The target is an SCP2 sterol-binding domain-containing protein from Candidatus Helarchaeota archaeon.

Target sequence, possibly one domain of the full protein: MDEIKGLVDRIYTDSNLKAEVASWIDKYDGKIIEFQIGESSISVILTKERWKLIEDSYPSPDVTFISSKEVFTDLIKGSLKISQGLKGEKLQVYGNFHDLKEFFEIIKKGR

Starting antibody Fv, numbered sequentially along each chain: VH: QVQLVQSGAEVKKPGSSVKVSCKASGGSFTSRFNFVSWVRQAPGQGLEWMGGIRPSDGSANYAQKFQGRVTITADESTSTAYMELSSLRSEDTAVYYCARQDLLIGADVWGQGTTVTVSS VL: DIQMTQSPSSVSTSVGDRVTITCRASQDIRIWVAWYQQKPGKAPKLLIYDAKTLKSGVPSRFSGSGSGTDFTLTISTLQPEDFATYYCQQDTKRVYTFGGGTKVDIK

The two are predicted to dock like this:
């Protein structure tokens, strides 16, 4: 999904956002973010210096987002707030609270 | 430096199975971004990716061509991965490599290869 | 599974020549391709990942380019040690398929 790729590219182009990602993952090799888009999945691997795409699910993601392509597009454009997606059951999320909080803040700033 | 050491050459009859081992020394398979790929090469032919496993959790994935005939396992405590190919045919005669595949960099550490010969 | 189609299958060439090898993916793989060199009787050696990033220790005469479905490995000035077979590999979909290979031989 090109919107997800575009968001991640912007995060790594902005030196402040890239530094926030690096701080978040400092103790780890990286973070694995899974997007389940309808019946398909992609996994985005975030490291301190760059990102990579796996056009598949990958075991044990740190954060998982489950929604439709349309909802993800609206969230990334900012026309749907993350809180509204969660409240309306349009967006499901899994992951520990710290990882979810860190990634949500990075998404908001990268819009 | 990490080295991958594979078990020795095998001569097998059609219809049997072979199990090749791949042991890491000077390192381990502890990163969740590393997995062990198995790649074969028949005489005079190209490289053929067979499957791979993430040793830390045993998650395996296989090329469609080998689905049902290949089983890949790992023992994280001994830093060893295994590939078992069943119902062997003469077409399975090949060199079988293991490689540490890094999801970010690719397969940068390879075993020496194990020659498997299938003949009657 | 993603199919990777390499061309040419072989090339006869001389030391000092520029060699270009192409690889086509059956679907858009953005930049997620690696290139390997293999000499007879030896395991493959990683040269390039992410389409154009040289692995540490790889000579600068090797370069990679492309995105989407079409990728190129170039050897700008072929050296005697570069006679080998070269493979591309996609590494974005978990069945990590290789191209068919390109054998670079002395003319």

All structures and binding effects here are computational predictions, with no experimental measurements behind them.

What does H:F33Y do in the first heavy-chain loop, CDR-H1? Predicted affinity falls. (H: and L: mark the antibody's heavy and light chains; residues without a prefix belong to the target.) H:Phe33 lies against Asp29, Gly30, Ile32 and Ile45. Tyrosine still touches Asp29 and forms a hydrogen bond to the Gly30 backbone, but it leaves both isoleucines, and nearby H:Ser31 loses its hydrogen bond to Asp29. The new polar contact seems a poor trade for that hydrophobic packing. The starting design remains the template, the best design so far and the one the next candidate is built on.

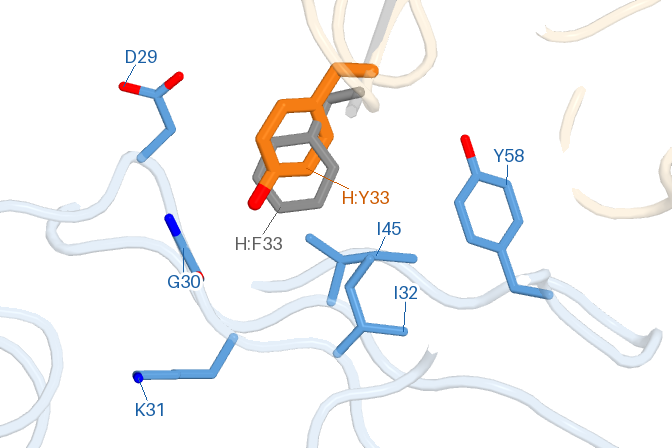
H:F33Y beside Asp29, Gly30, Ile32 and Ile45, with the old side chain in gray, the new one in orange and target residues in blue. Here and below, any dashes link polar atoms that lie close in one sampled model; the description keeps to bonds found in a majority of the models.

How does H:L104M fare in CDR-H3? This candidate is expected to be a stronger binder, and it becomes the template. Leucine sits among Ile45, Thr47, Arg50 and Lys52, with a backbone hydrogen bond to Arg50. Methionine keeps all of this and also reaches Trp51. Its longer, unbranched side chain probably follows the surface more closely while staying hydrophobic.

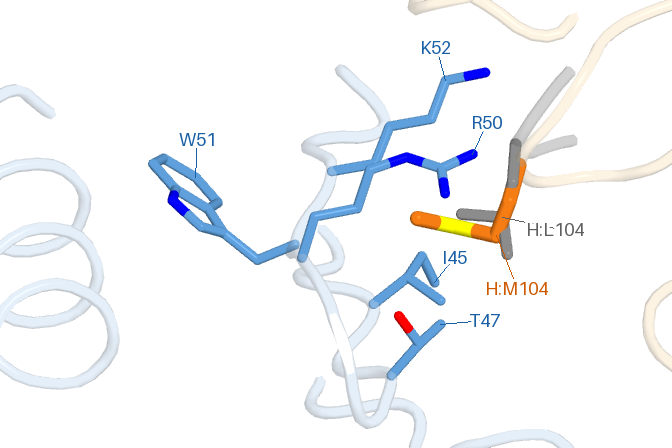
H:L104M among Ile45, Thr47, Arg50, Trp51 and Lys52.

What happens with H:F35N, back in CDR-H1? Predicted affinity rises, and the mutation joins H:Met104 in the template. The phenylalanine makes no lasting contact with the target, whereas asparagine hydrogen-bonds to Tyr58. A compact polar group appears more useful here than an idle ring, even though L:Arg94 gives up its hydrogen bond to the Ser57 backbone.

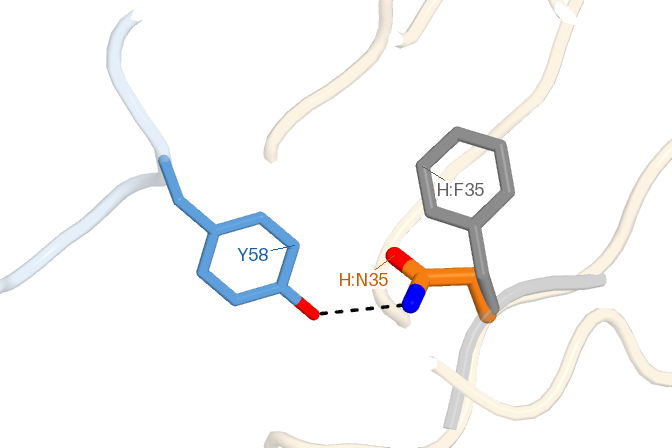
H:F35N next to Tyr58.

What about a pair of tryptophans, H:N35W and, in CDR-L2, L:D50W? The model predicts a weaker binder, so neither is kept. H:Trp35 still hydrogen-bonds to Tyr58 and adds packing against Tyr58 and Pro59. L:Trp50 spreads over Arg50, Trp51 and Lys52, but at the price of the salt bridge that L:Asp50 makes with Arg50. Meanwhile, H:Arg54 comes away from Tyr58 and H:Met104 loses its backbone hydrogen bond to Arg50. The big rings may be displacing useful neighbors, though the blame cannot be assigned to either mutation alone.

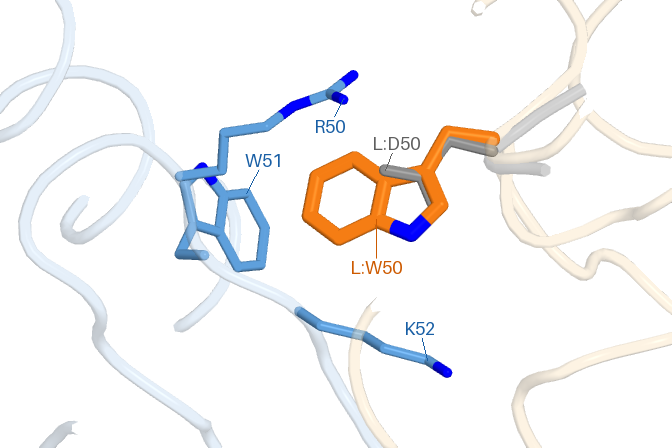
L:D50W beside Arg50, Trp51 and Lys52.

How does the template respond to H:R32Q in CDR-H1? Predicted affinity falls sharply, and the arginine stays. H:Arg32 forms a salt bridge with Asp62 and hydrogen-bonds to the backbones of Gly30 and Ser60. Glutamine preserves only the contact with Ile32 and the main-chain hydrogen bond to Tyr58. Shorter and uncharged, it apparently cannot replace a guanidinium group that ties separate target loops together. H:Arg54 also loses a hydrogen bond to Ser60.

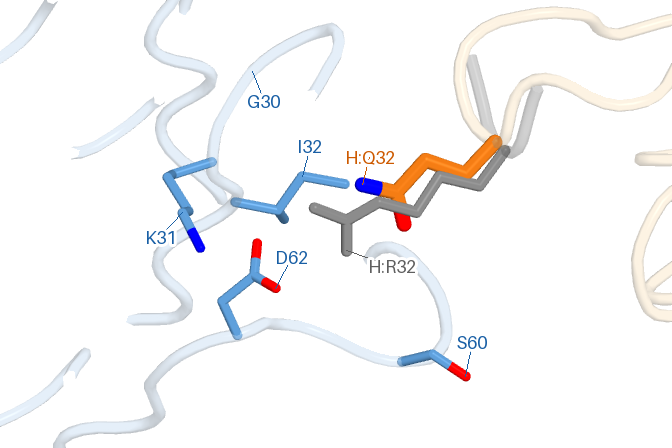
H:R32Q with Gly30, Ile32, Ser60 and Asp62.

And L:W32M, in CDR-L1? A weaker binder is expected, so the template keeps its tryptophan. That broad ring covers Trp51, Lys52 and Leu53, while methionine reaches only Lys52. Next door in CDR-L3, L:Asp91 and L:Thr92 lose hydrogen bonds to Lys52 and Leu53. This stretch of target strand seems to suit a flat aromatic face better than a thin, flexible chain.

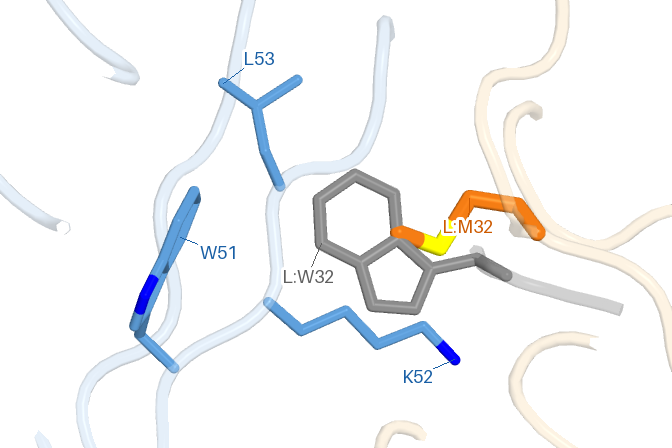
L:W32M against Trp51, Lys52 and Leu53.

What comes of H:F33I? Predicted affinity drops steeply, and the candidate is set aside. The model cannot place this antibody on the target with confidence, so there are no new contacts to compare. Isoleucine is hydrophobic, but it is shorter than phenylalanine and branches near the backbone, and it may be unable to span the patch from Asp29 to Ile45. Together with the tyrosine result, this suggests that the site wants both the shape of a ring and a nonpolar tip.

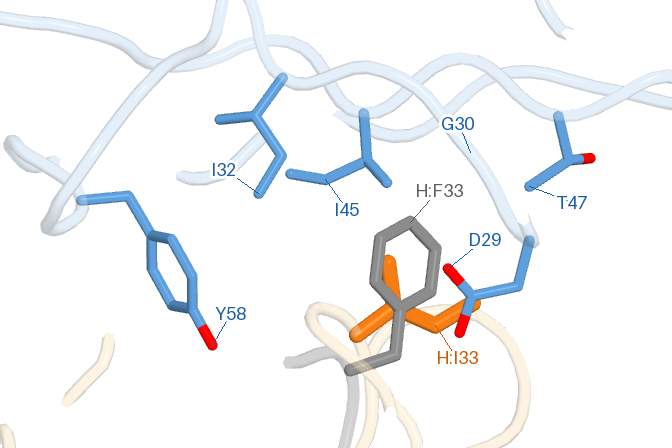
H:F33I with Asp29, Gly30, Ile32 and Ile45.

What is the effect of H:D57T in CDR-H2? The candidate is expected to be a much weaker binder, and the aspartate is retained. H:Asp57 only grazes Pro59 and Ser60, and threonine actually rests more firmly on Pro59. Elsewhere, H:Arg54 loses its hydrogen bond to Ser60 and L:Arg94 its contact with Tyr58. These changes hardly explain so large a drop. One possibility is that the aspartate helps hold its own loop, including H:Arg54, in position.

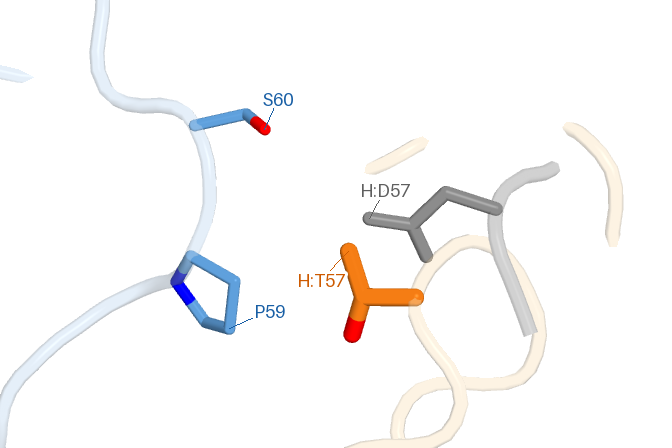
H:D57T near Pro59 and Ser60.

Where does H:N35R lead? Predicted affinity falls, leaving asparagine in the template. Arginine leans against Tyr58 without making the hydrogen bond, and H:Arg32 loses its bond to the Ser60 backbone. Small gains in the light chain do not compensate. Phenylalanine, arginine and tryptophan (the last in a double mutant) all fare worse than asparagine here, which points to a preference for a small hydrogen-bonding side chain.

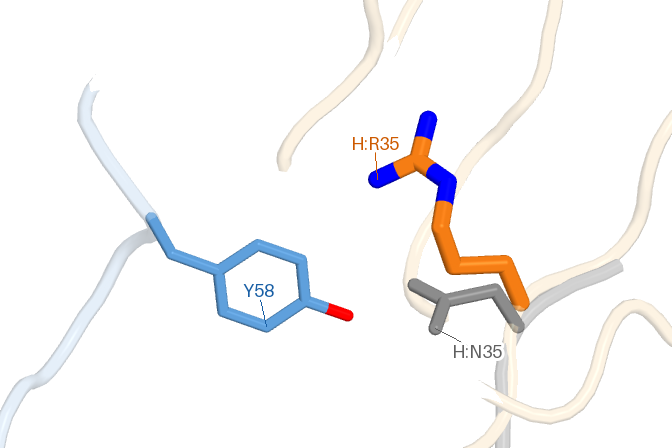
H:N35R next to Tyr58.

How about L:D91V in CDR-L3? Predicted affinity is essentially unchanged, and the template stays as it is. Aspartate forms a salt bridge with Lys52. Valine replaces this with packing against the same lysine and keeps the backbone hydrogen bond to it, while L:Arg94 regains its bond to Ser57. Lysine has a hydrocarbon stem as well as a charged tip, and engaging either seems to serve about equally well.

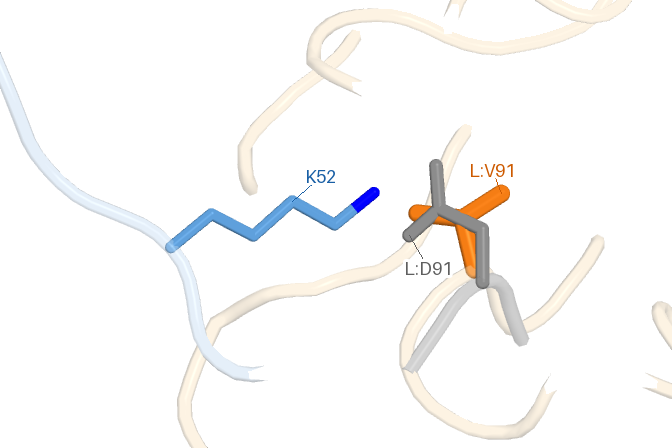
L:D91V beside Lys52.

What if H:R32E is combined with H:I105R in CDR-H3? The result is expected to be a far weaker binder, and both mutations are dropped. No reliable binding arrangement emerges from the model. Glutamate would put a negative charge where H:Arg32 pairs with Asp62, and the new arginine would put a positive one where H:Ile105 brushes Arg50. Either could cause repulsion. Their effects cannot be separated, although H:R32Q shows that losing H:Arg32 is costly by itself.

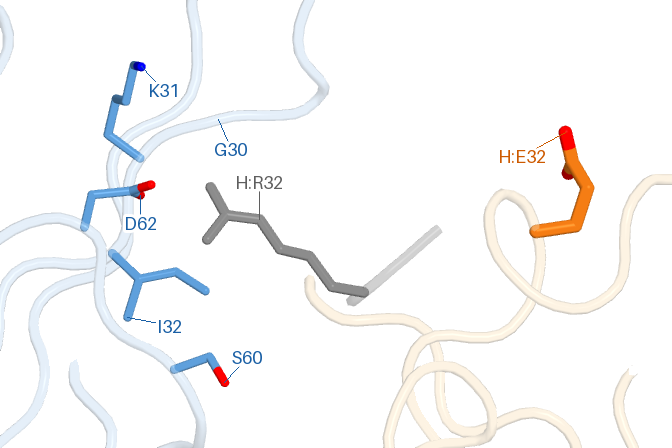
H:R32E laid onto the earlier design's pose, with Gly30, Ile32, Ser60 and Asp62.

What do L:R30Y and L:W32Y do together in CDR-L1? Predicted affinity holds about level, and the pair is not adopted. L:Arg30 forms a salt bridge with Asp9 and lies against Trp51, whereas its replacement makes only glancing contact with Lys5 and Trp51. L:Tyr32 leaves Trp51 but still covers Lys52 and Leu53, and it hydrogen-bonds to the Leu53 backbone. L:Asp91 and L:Thr92 lose their hydrogen bonds to that strand. At least in this pairing, the Asp9 salt bridge looks dispensable and a smaller ring at L:32 looks adequate.

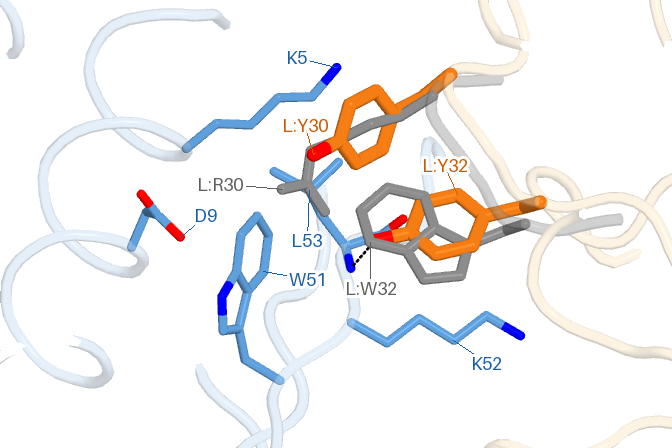
L:R30Y and L:W32Y with Lys5, Asp9, Trp51, Lys52 and Leu53.

And what if L:R30Y is paired with L:T92L in CDR-L3? Predicted affinity rises, and both mutations enter the template. The Asp9 salt bridge goes again, but this time L:Tyr30 settles against Lys5 and Trp51. Leucine gives up the threonine's hydrogen bond to the Leu53 backbone and gains contact with Ile54, while keeping the packing and main-chain hydrogen bond to Glu55. Elsewhere, L:Gln27 and L:Arg94 pick up hydrogen bonds to Glu55 and Ser57, while H:Leu103 loses touch with Ile54 and L:Asp91 loses its backbone bond to Lys52. Better nonpolar packing is a plausible source of the gain, but neither mutation is tested alone, so the credit belongs to the pair.

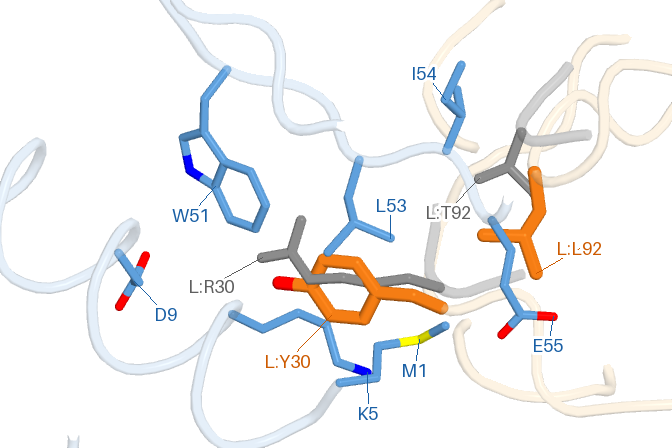
L:R30Y and L:T92L with Lys5, Asp9, Trp51, Leu53, Ile54 and Glu55.

How do H:S31R in CDR-H1 and L:K55Q in CDR-L2 fare? The candidate is expected to bind about as well as the template, which is left unchanged. H:Ser31 hydrogen-bonds to Asp29, and arginine meets that residue with packing and a salt bridge. Neither lysine nor glutamine at L:55 makes steady contact with the target. The new salt bridge may add little because a charged pair must compete with water and pay to immobilize a long side chain.

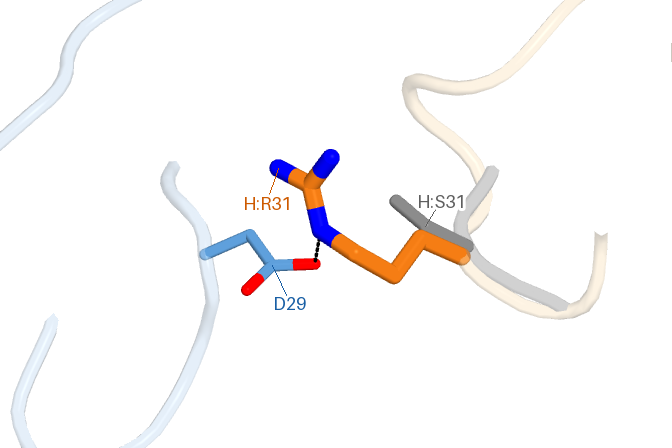
H:S31R beside Asp29.

What does H:S59T do in CDR-H2? Predicted affinity hardly moves, so the serine stays. Both side chains rest against Pro59, and threonine's extra methyl group finds no new partner.

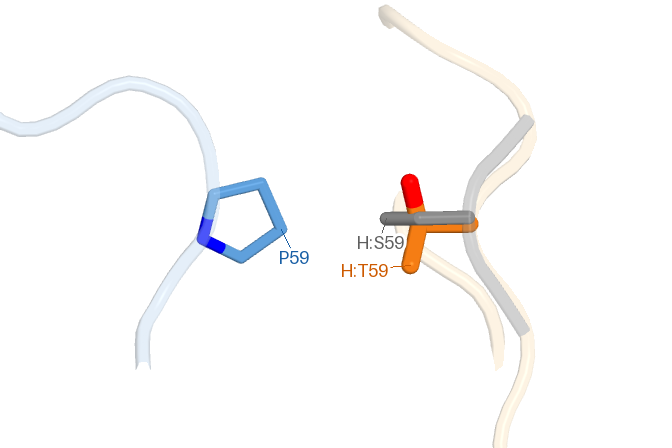
H:S59T against Pro59.

The best design overall carries H:F35N, H:L104M, L:R30Y and L:T92L. It is expected to be a much stronger binder than the starting antibody, and its interface is modelled with confidence.

Final sequence: VH: QVQLVQSGAEVKKPGSSVKVSCKASGGSFTSRFNNVSWVRQAPGQGLEWMGGIRPSDGSANYAQKFQGRVTITADESTSTAYMELSSLRSEDTAVYYCARQDLMIGADVWGQGTTVTVSS VL: DIQMTQSPSSVSTSVGDRVTITCRASQDIYIWVAWYQQKPGKAPKLLIYDAKTLKSGVPSRFSGSGSGTDFTLTISTLQPEDFATYYCQQDLKRVYTFGGGTKVDIK

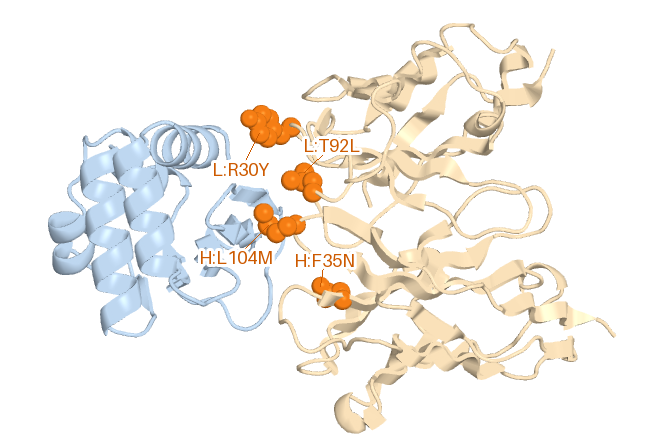
The final complex, with the target in pale blue, the antibody in pale orange and the side chains that differ from the start as orange spheres.

So what does this target want from a binder? The predictions favor one that covers the stretch from Arg50 to Asp62, along with the neighboring patch around Gly30, Ile32 and Ile45. On the heavy chain, that means arginine at H:32 to reach Asp62 and the nearby backbone, phenylalanine at H:33 for the isoleucines, a small polar asparagine at H:35 for Tyr58, and a flexible, hydrophobic methionine at H:104 that extends to Trp51. Aspartate at H:57 is also favored, despite its slight contact with the target.

On the light chain, the predictions favor an aromatic ring at L:32 over Lys52 and Leu53, and the combination of L:Tyr30 and L:Leu92 against Lys5, Trp51 and Ile54. L:Asp50 pairs with Arg50 in the final model, and H:Arg54, H:Leu103 and L:Arg94 surround Tyr58, though none of these is mutated on its own. There appears to be some freedom at H:31, H:59, L:55 and L:91.

The changes to avoid, by these predictions, are removing or reversing the charge at H:32, adding a hydroxyl or losing the ring at H:33, putting bulk at H:35, using threonine at H:57 and replacing the ring at L:32 with a flexible chain. An added contact is not enough to raise predicted affinity, and it is worth checking what the neighboring residues lose in exchange.